Q: The target is the ElaA protein from Salinisphaera.

Target sequence: MSELCFRSHWLRDLSAIAFHEIVSLREAVFVVEQACVYQETDAQDLVARHVSLRIDDALAGYLRIVPGDIPAIGRVLIAPAFRGRGLGTDLMQAGLRETQRLYGDVAVRISAQAHLRAFYEGLGFTVASDVYLEDGIPHCAMQRAAGHFSRSVQT

Starting minibinder: MREEFERLAREGDSEAAFRLLSKLPSEEAFAYARGLYYAAREEGDEELAKIARQVLKYLRDYFNQ

A: All structures and binding effects discussed here are computed, not measured in a laboratory.

Q: The first trial changes the binder's Phe18 to His, Lys57 to Tyr and Gln65 to Tyr. Does it bind worse than the starting design, our template?

A: Yes, it is predicted to bind far worse. In the template, Phe18 rests on the target's His115, and the terminal Gln65 on its Leu116 and Phe119. Lys57, in the binder's fourth helix, forms salt bridges with the target's Glu134 and Asp135, which tyrosine cannot do. The variant has no reliable pose, and no single substitution can be blamed.

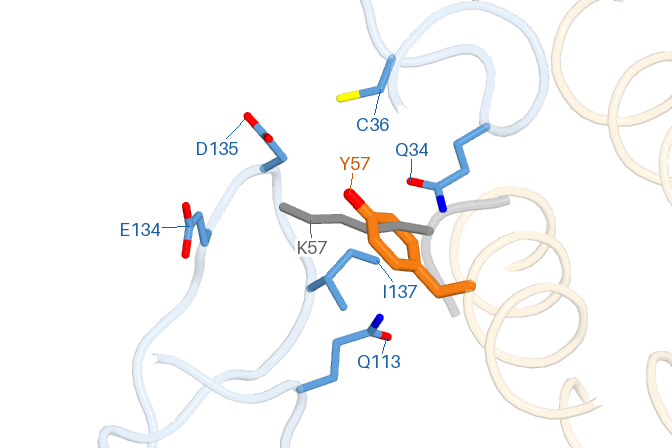
Lys57 to Tyr near the target's Gln34, Glu134 and Asp135, with the old side chain gray, the new one orange and target residues blue. Only one of the repeated predictions is pictured each time, with dashes for its possible hydrogen bonds; the description keeps to bonds found in a majority of the models.

Q: How do Phe18 to Tyr, Tyr58 to Asp and Asp61 to Ala together affect the bound state?

A: The modelled bound state is greatly destabilised. Besides Phe18, Tyr58 also lies against the target's His115 and reaches Ile137, while Asp61 hydrogen-bonds to the target's Gln113. Losing a broad ring and a hydrogen-bond acceptor could both matter, but their effects cannot be separated from the change at position 18.

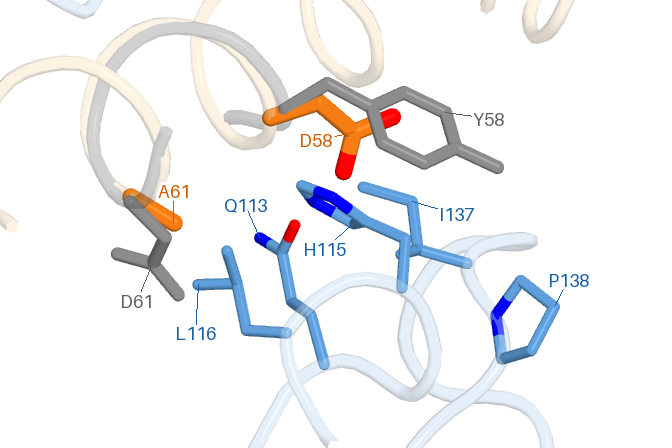
Tyr58 to Asp and Asp61 to Ala, overlaid on the template's pose, near the target's Gln113, His115 and Ile137.

Q: Is the Leu56 to Asp variant likely to gain or lose affinity?

A: It is likely to lose a great deal. Leu56, in the fourth helix, leans on the target's Gln34 and hydrogen-bonds to it through its backbone. Aspartate has the same backbone, yet no dependable pose emerges, so the trouble is probably a charge replacing a nonpolar packing surface.

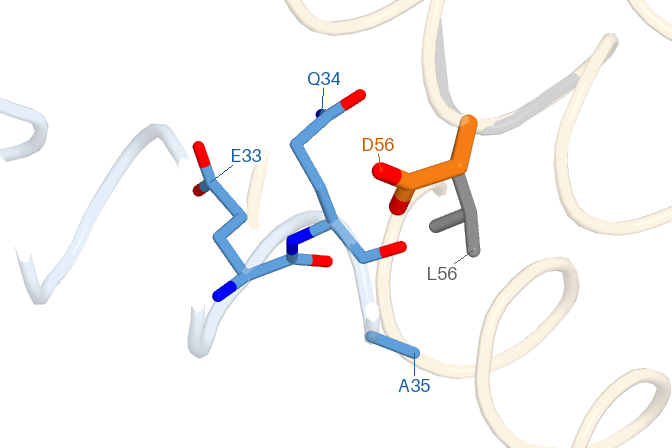
Leu56 to Asp, overlaid on the template's pose, beside the target's Glu33, Gln34 and Ala35.

Q: Does Ser26 to Leu leave binding unchanged?

A: No, predicted binding drops sharply. Ser26, in the binder's third helix, hydrogen-bonds to the target's Arg83. Leucine is bulkier and has no hydroxyl, and either difference might explain why the variant cannot be placed with confidence.

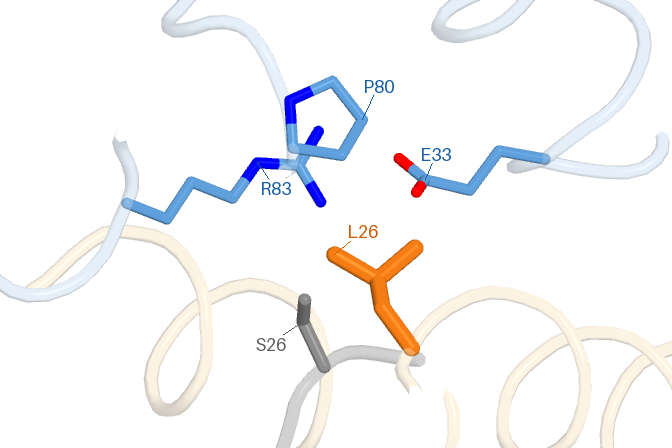
Ser26 to Leu near the target's Glu33, Pro80 and Arg83.

Q: Say whether Asn64 to Phe raises binding.

A: It doesn't; it lowers predicted binding. Asn64, at the end of the fourth helix, hydrogen-bonds to the backbone of the target's Val76 and Ile78 and touches Leu77. An amide can both donate and accept hydrogen bonds, which suits exposed backbone. A phenyl ring offers neither ability, a plausible reason why the pose becomes uncertain.

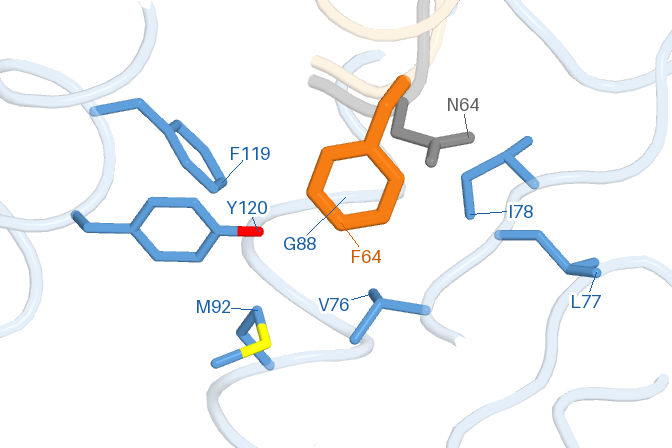
Asn64 to Phe near the target's Val76, Leu77, Ile78 and Phe119.

Q: Is the binder worse than the template after Phe63 to Gln?

A: Yes, much worse in the prediction. Phe63, in the fourth helix, lies against the target's Arg83, and an aromatic face is a good partner for arginine's flat, charged group. Flexible, polar glutamine presumably cannot supply that surface, and no clear binding mode remains.

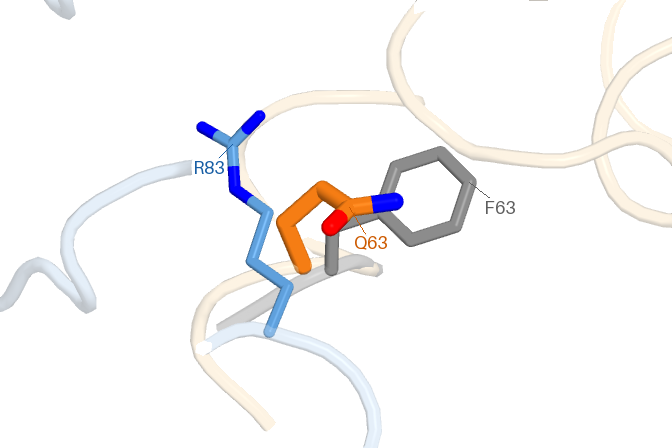
Phe63 to Gln, overlaid on the template's pose, beside the target's Arg83.

Q: How would you characterise the impact of Arg19 to Tyr on the bound state?

A: It is predicted to be strongly destabilised. Arg19, in the second helix, only grazes the target's His115, yet the tyrosine variant has no trustworthy pose. So faint a contact does not explain the loss.

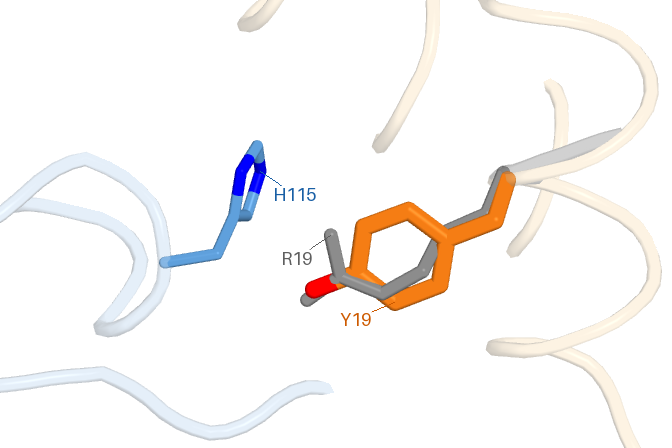
Arg19 to Tyr, overlaid on the template's pose, near the target's His115.

Q: Would Arg60 to Met gain or lose affinity?

A: It is expected to lose heavily. Arg60 extends from the fourth helix onto the target's Phe30 and Gln34. Methionine is also long and flexible, but the pose is no longer secure, suggesting that arginine's charged, flat tip matters as well as its reach.

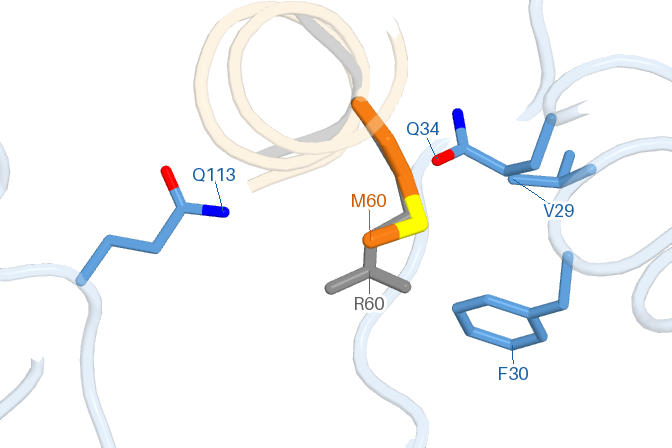
Arg60 to Met, overlaid on the template's pose, near the target's Val29, Phe30 and Gln34.

Q: Do Tyr32 to Ile, Glu42 to Ser and Val55 to Gly together leave binding unchanged?

A: No, predicted binding goes up. Positions 32 and 42 lie in the third helix and 55 in the fourth, and none touches the target consistently, before or after. Elsewhere, the binder's Phe30 gains contact with the target's Arg83, while Leu56 loses its backbone hydrogen bond to the target's Gln34 and Tyr58 leaves the target's Ile137. The helices may settle differently, but the contacts neither explain the gain nor single out a substitution. All three enter the template.

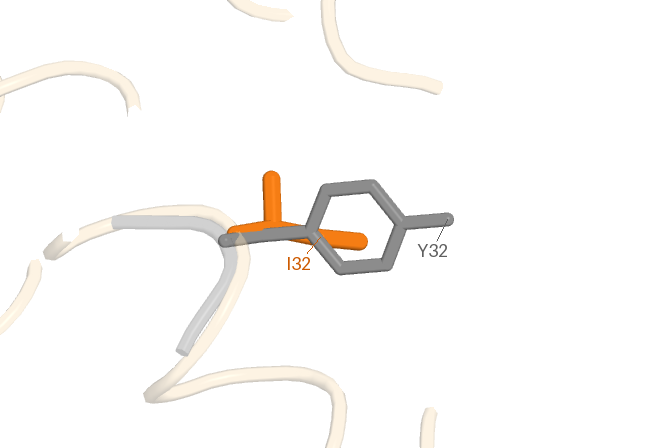
Tyr32 to Ile, with no target residue close enough to be drawn.

Q: Does Asn64 to Tyr raise binding?

A: It doesn't; computed binding falls steeply. In this template, Asn64 keeps its bonds to the target's Val76 and Ile78 and also makes a backbone-to-backbone hydrogen bond with Gly88. Tyrosine, like phenylalanine, leaves the pose unresolved. Its hydroxyl sits at the far end of a large ring, probably a poor stand-in for a compact amide.

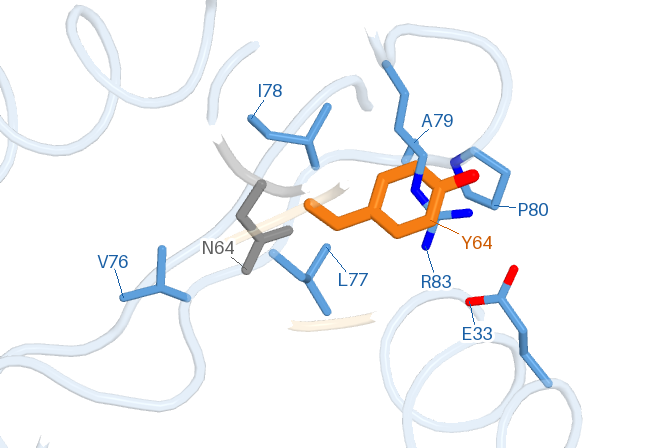
Asn64 to Tyr, overlaid on the template's pose, near the target's Val76, Leu77 and Ile78.

Q: Does the binder fare worse than the template after Phe63 to Tyr?

A: Yes, its predicted binding is far weaker. The ring that meets the target's Arg83 survives, with only a hydroxyl added, yet no convincing pose is found. Aromatic character alone is evidently insufficient. Since glutamine also fares badly, the position may need a wholly nonpolar ring.

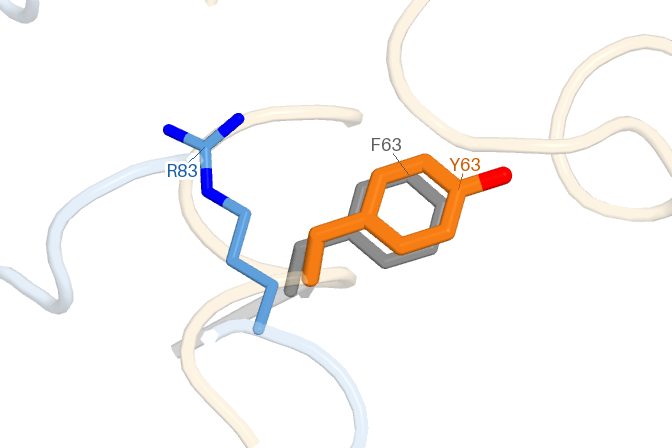
Phe63 to Tyr beside the target's Arg83.

Q: What does Lys57 to Asn do to the bound state?

A: It destabilises the modelled complex severely. Here Lys57 runs along the target's Ile137, pairs with Asp135 and bonds through its backbone to Gln113. Short, neutral asparagine cannot make the salt bridge and offers less packing surface, which may be why the variant lacks a firm pose.

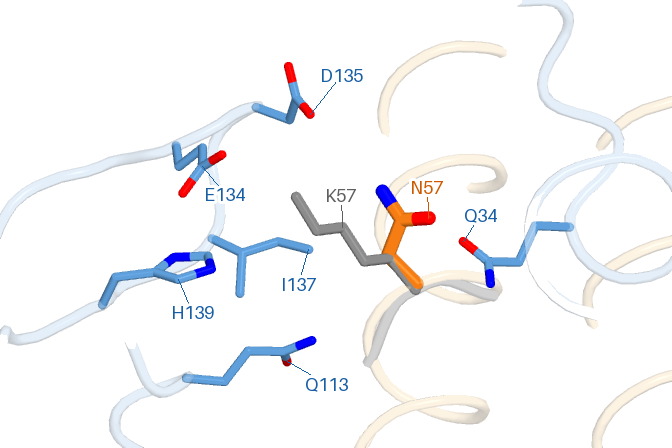
Lys57 to Asn, overlaid on the template's pose, near the target's Gln113, Asp135 and Ile137.

Q: Assess whether Gln54 to Met is likely to gain or lose affinity.

A: It is likely to gain. Gln54, in the fourth helix, hydrogen-bonds to the backbone of the target's Asp135 and sits against Gly136 and Ile137. Methionine gives up the bond but keeps both packing contacts. A nonpolar chain of similar length probably suits that patch better and costs less to pull out of water. Met54 joins the template.

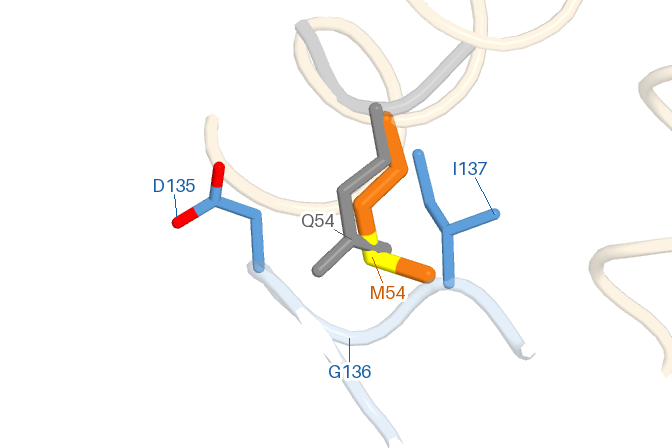
Gln54 to Met beside the target's Asp135, Gly136 and Ile137.

Q: Is binding unchanged when the binder takes Phe30 to His, Lys57 to Gln and Asn64 to Pro?

A: No, it is predicted to go far down. The binder's Phe30, in the third helix, touches the target's Glu33 and Arg83, and histidine makes that ring smaller and more polar. Gln57 lacks lysine's charge, while Pro64 lacks both the side-chain amide and a backbone NH. Any of these could account for the loss of a defined pose.

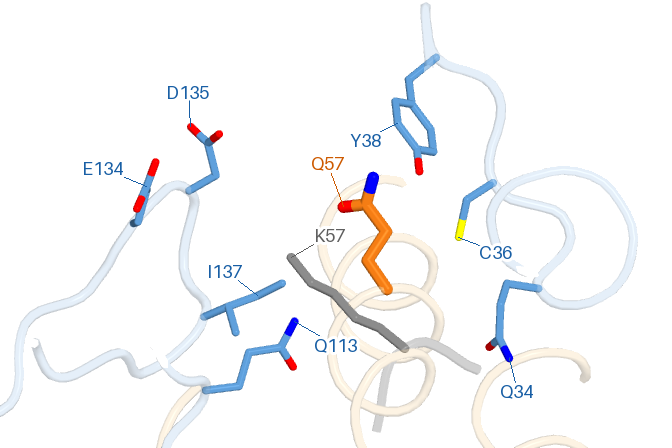
Lys57 to Gln near the target's Gln34, Gln113, Asp135 and Ile137.

Q: Say whether the binder's Tyr38 to Asp raises binding.

A: It does, according to the prediction. Tyr38, in the third helix, rests on the target's Ala35, whereas aspartate makes no lasting contact. Meanwhile Ser26 comes to pack against the target's Arg83, and the binder's Arg34 loses a hydrogen bond to the backbone of the target's Glu33. Removing the ring may let the helix sit more comfortably, though the contacts give no clear reason. Asp38 is carried forward.

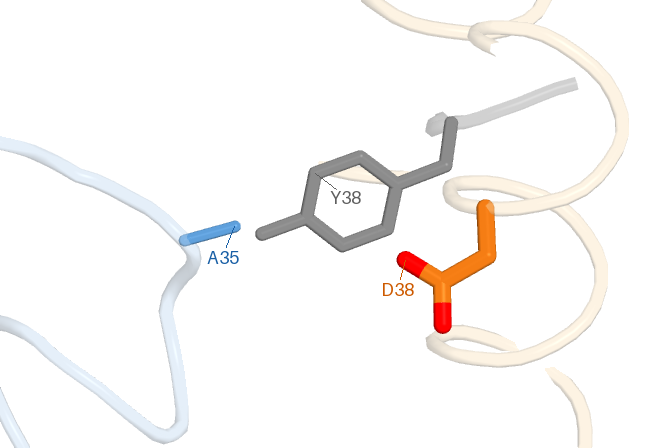
Tyr38 to Asp near the target's Ala35.

Q: Is the binder worse than the template after its Arg34 to Tyr substitution?

A: Yes, it is expected to bind far worse. Arg34 now reaches from the third helix to hydrogen-bond with the backbone of the target's Val32. Arginine is a flexible donor well suited to a backbone carbonyl. Rigid tyrosine probably cannot match that geometry, and its pose is indeterminate.

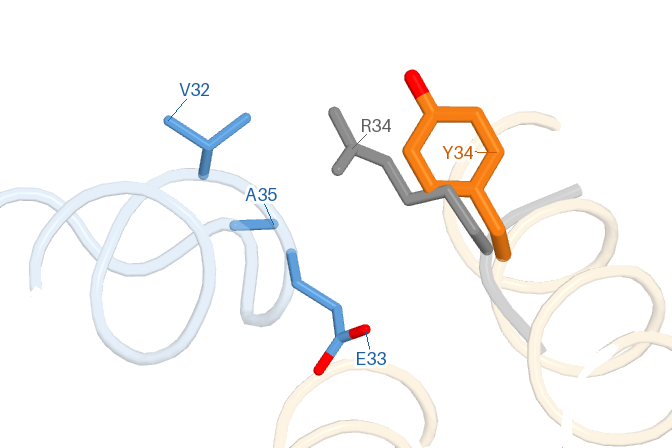
Arg34 to Tyr, overlaid on the template's pose, near the target's Val32, Glu33 and Ala35.

Q: How do the binder's Phe30 to Ala, Lys57 to Glu and Arg60 to Glu affect the bound state?

A: The computed bound state is greatly destabilised, with no reliable pose. Alanine removes the ring that meets the target's Glu33 and Arg83. Glu57 would bring a negative charge toward the target's Asp135, and Glu60 replaces an arginine spanning the target's Val29, Phe30 and Gln34. Repulsion and lost packing are both plausible, but their shares are unknown.

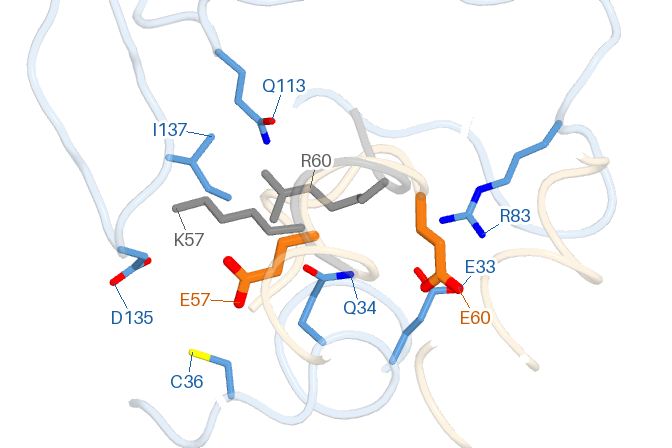
Lys57 to Glu and Arg60 to Glu, overlaid on the template's pose, near the target's Glu33, Gln34 and Asp135.

Q: Is Lys57 to Leu likely to gain or lose affinity?

A: It is likely to lose a lot. Leucine still has a modelled pose, keeping the backbone hydrogen bond to the target's Gln34 and packing against Gln34 and Ile137. Gone are the salt bridge to the target's Asp135 and the backbone bond to Gln113. Packing alone seems inadequate: every replacement tried here removes the positive charge, and every such variant is predicted to be much weaker.

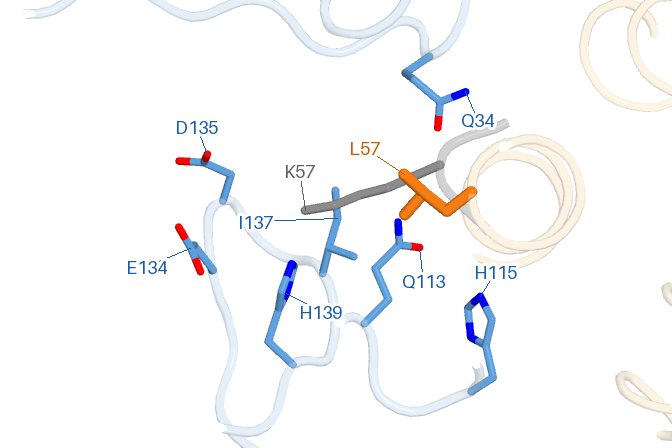
Lys57 to Leu near the target's Gln34, Gln113, Asp135 and Ile137.

Q: Which design comes out best overall?

A: The template carrying Tyr32 to Ile, Tyr38 to Asp, Glu42 to Ser, Gln54 to Met and Val55 to Gly. It is predicted to bind far better than the start, with a confidently modelled interface.

Final sequence: MREEFERLAREGDSEAAFRLLSKLPSEEAFAIARGLYDAARSEGDEELAKIARMGLKYLRDYFNQ

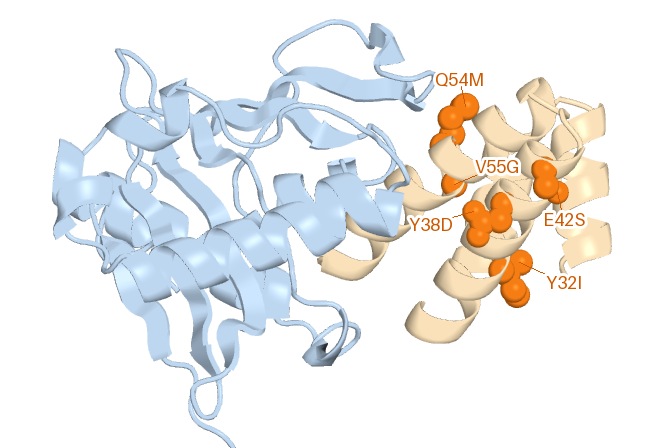
The final complex, with the target pale blue, the binder pale orange and side chains that differ from the start as orange spheres.

Q: What does this target want from a binder?

A: The predictions favor an interface carried mainly by the binder's fourth helix. They favor a long, positive Lys57 for the target's Asp135, a compact Asn64 amide for the backbone of Val76 and Ile78, and nonpolar Met54 against Gly136 and Ile137. Leu56 and Arg60 suit the target's surface around Gln34, and Phe63 suits its Arg83. From the third helix, they favor a small Ser26 near the target's Arg83 and Arg34 bonding to the backbone of its Val32. The binder's Phe30, Tyr58, Asp61 and Gln65 also make contact, but change only in combinations, so their individual worth is uncertain.

The predictions argue against removing the charge at 57 or 60, adding one at 56, placing rings at 19, 34 or 64, putting leucine at 26, or making 63 more polar. More contact is not always better: they prefer Asp38, which stays off the target, to a tyrosine that touches it.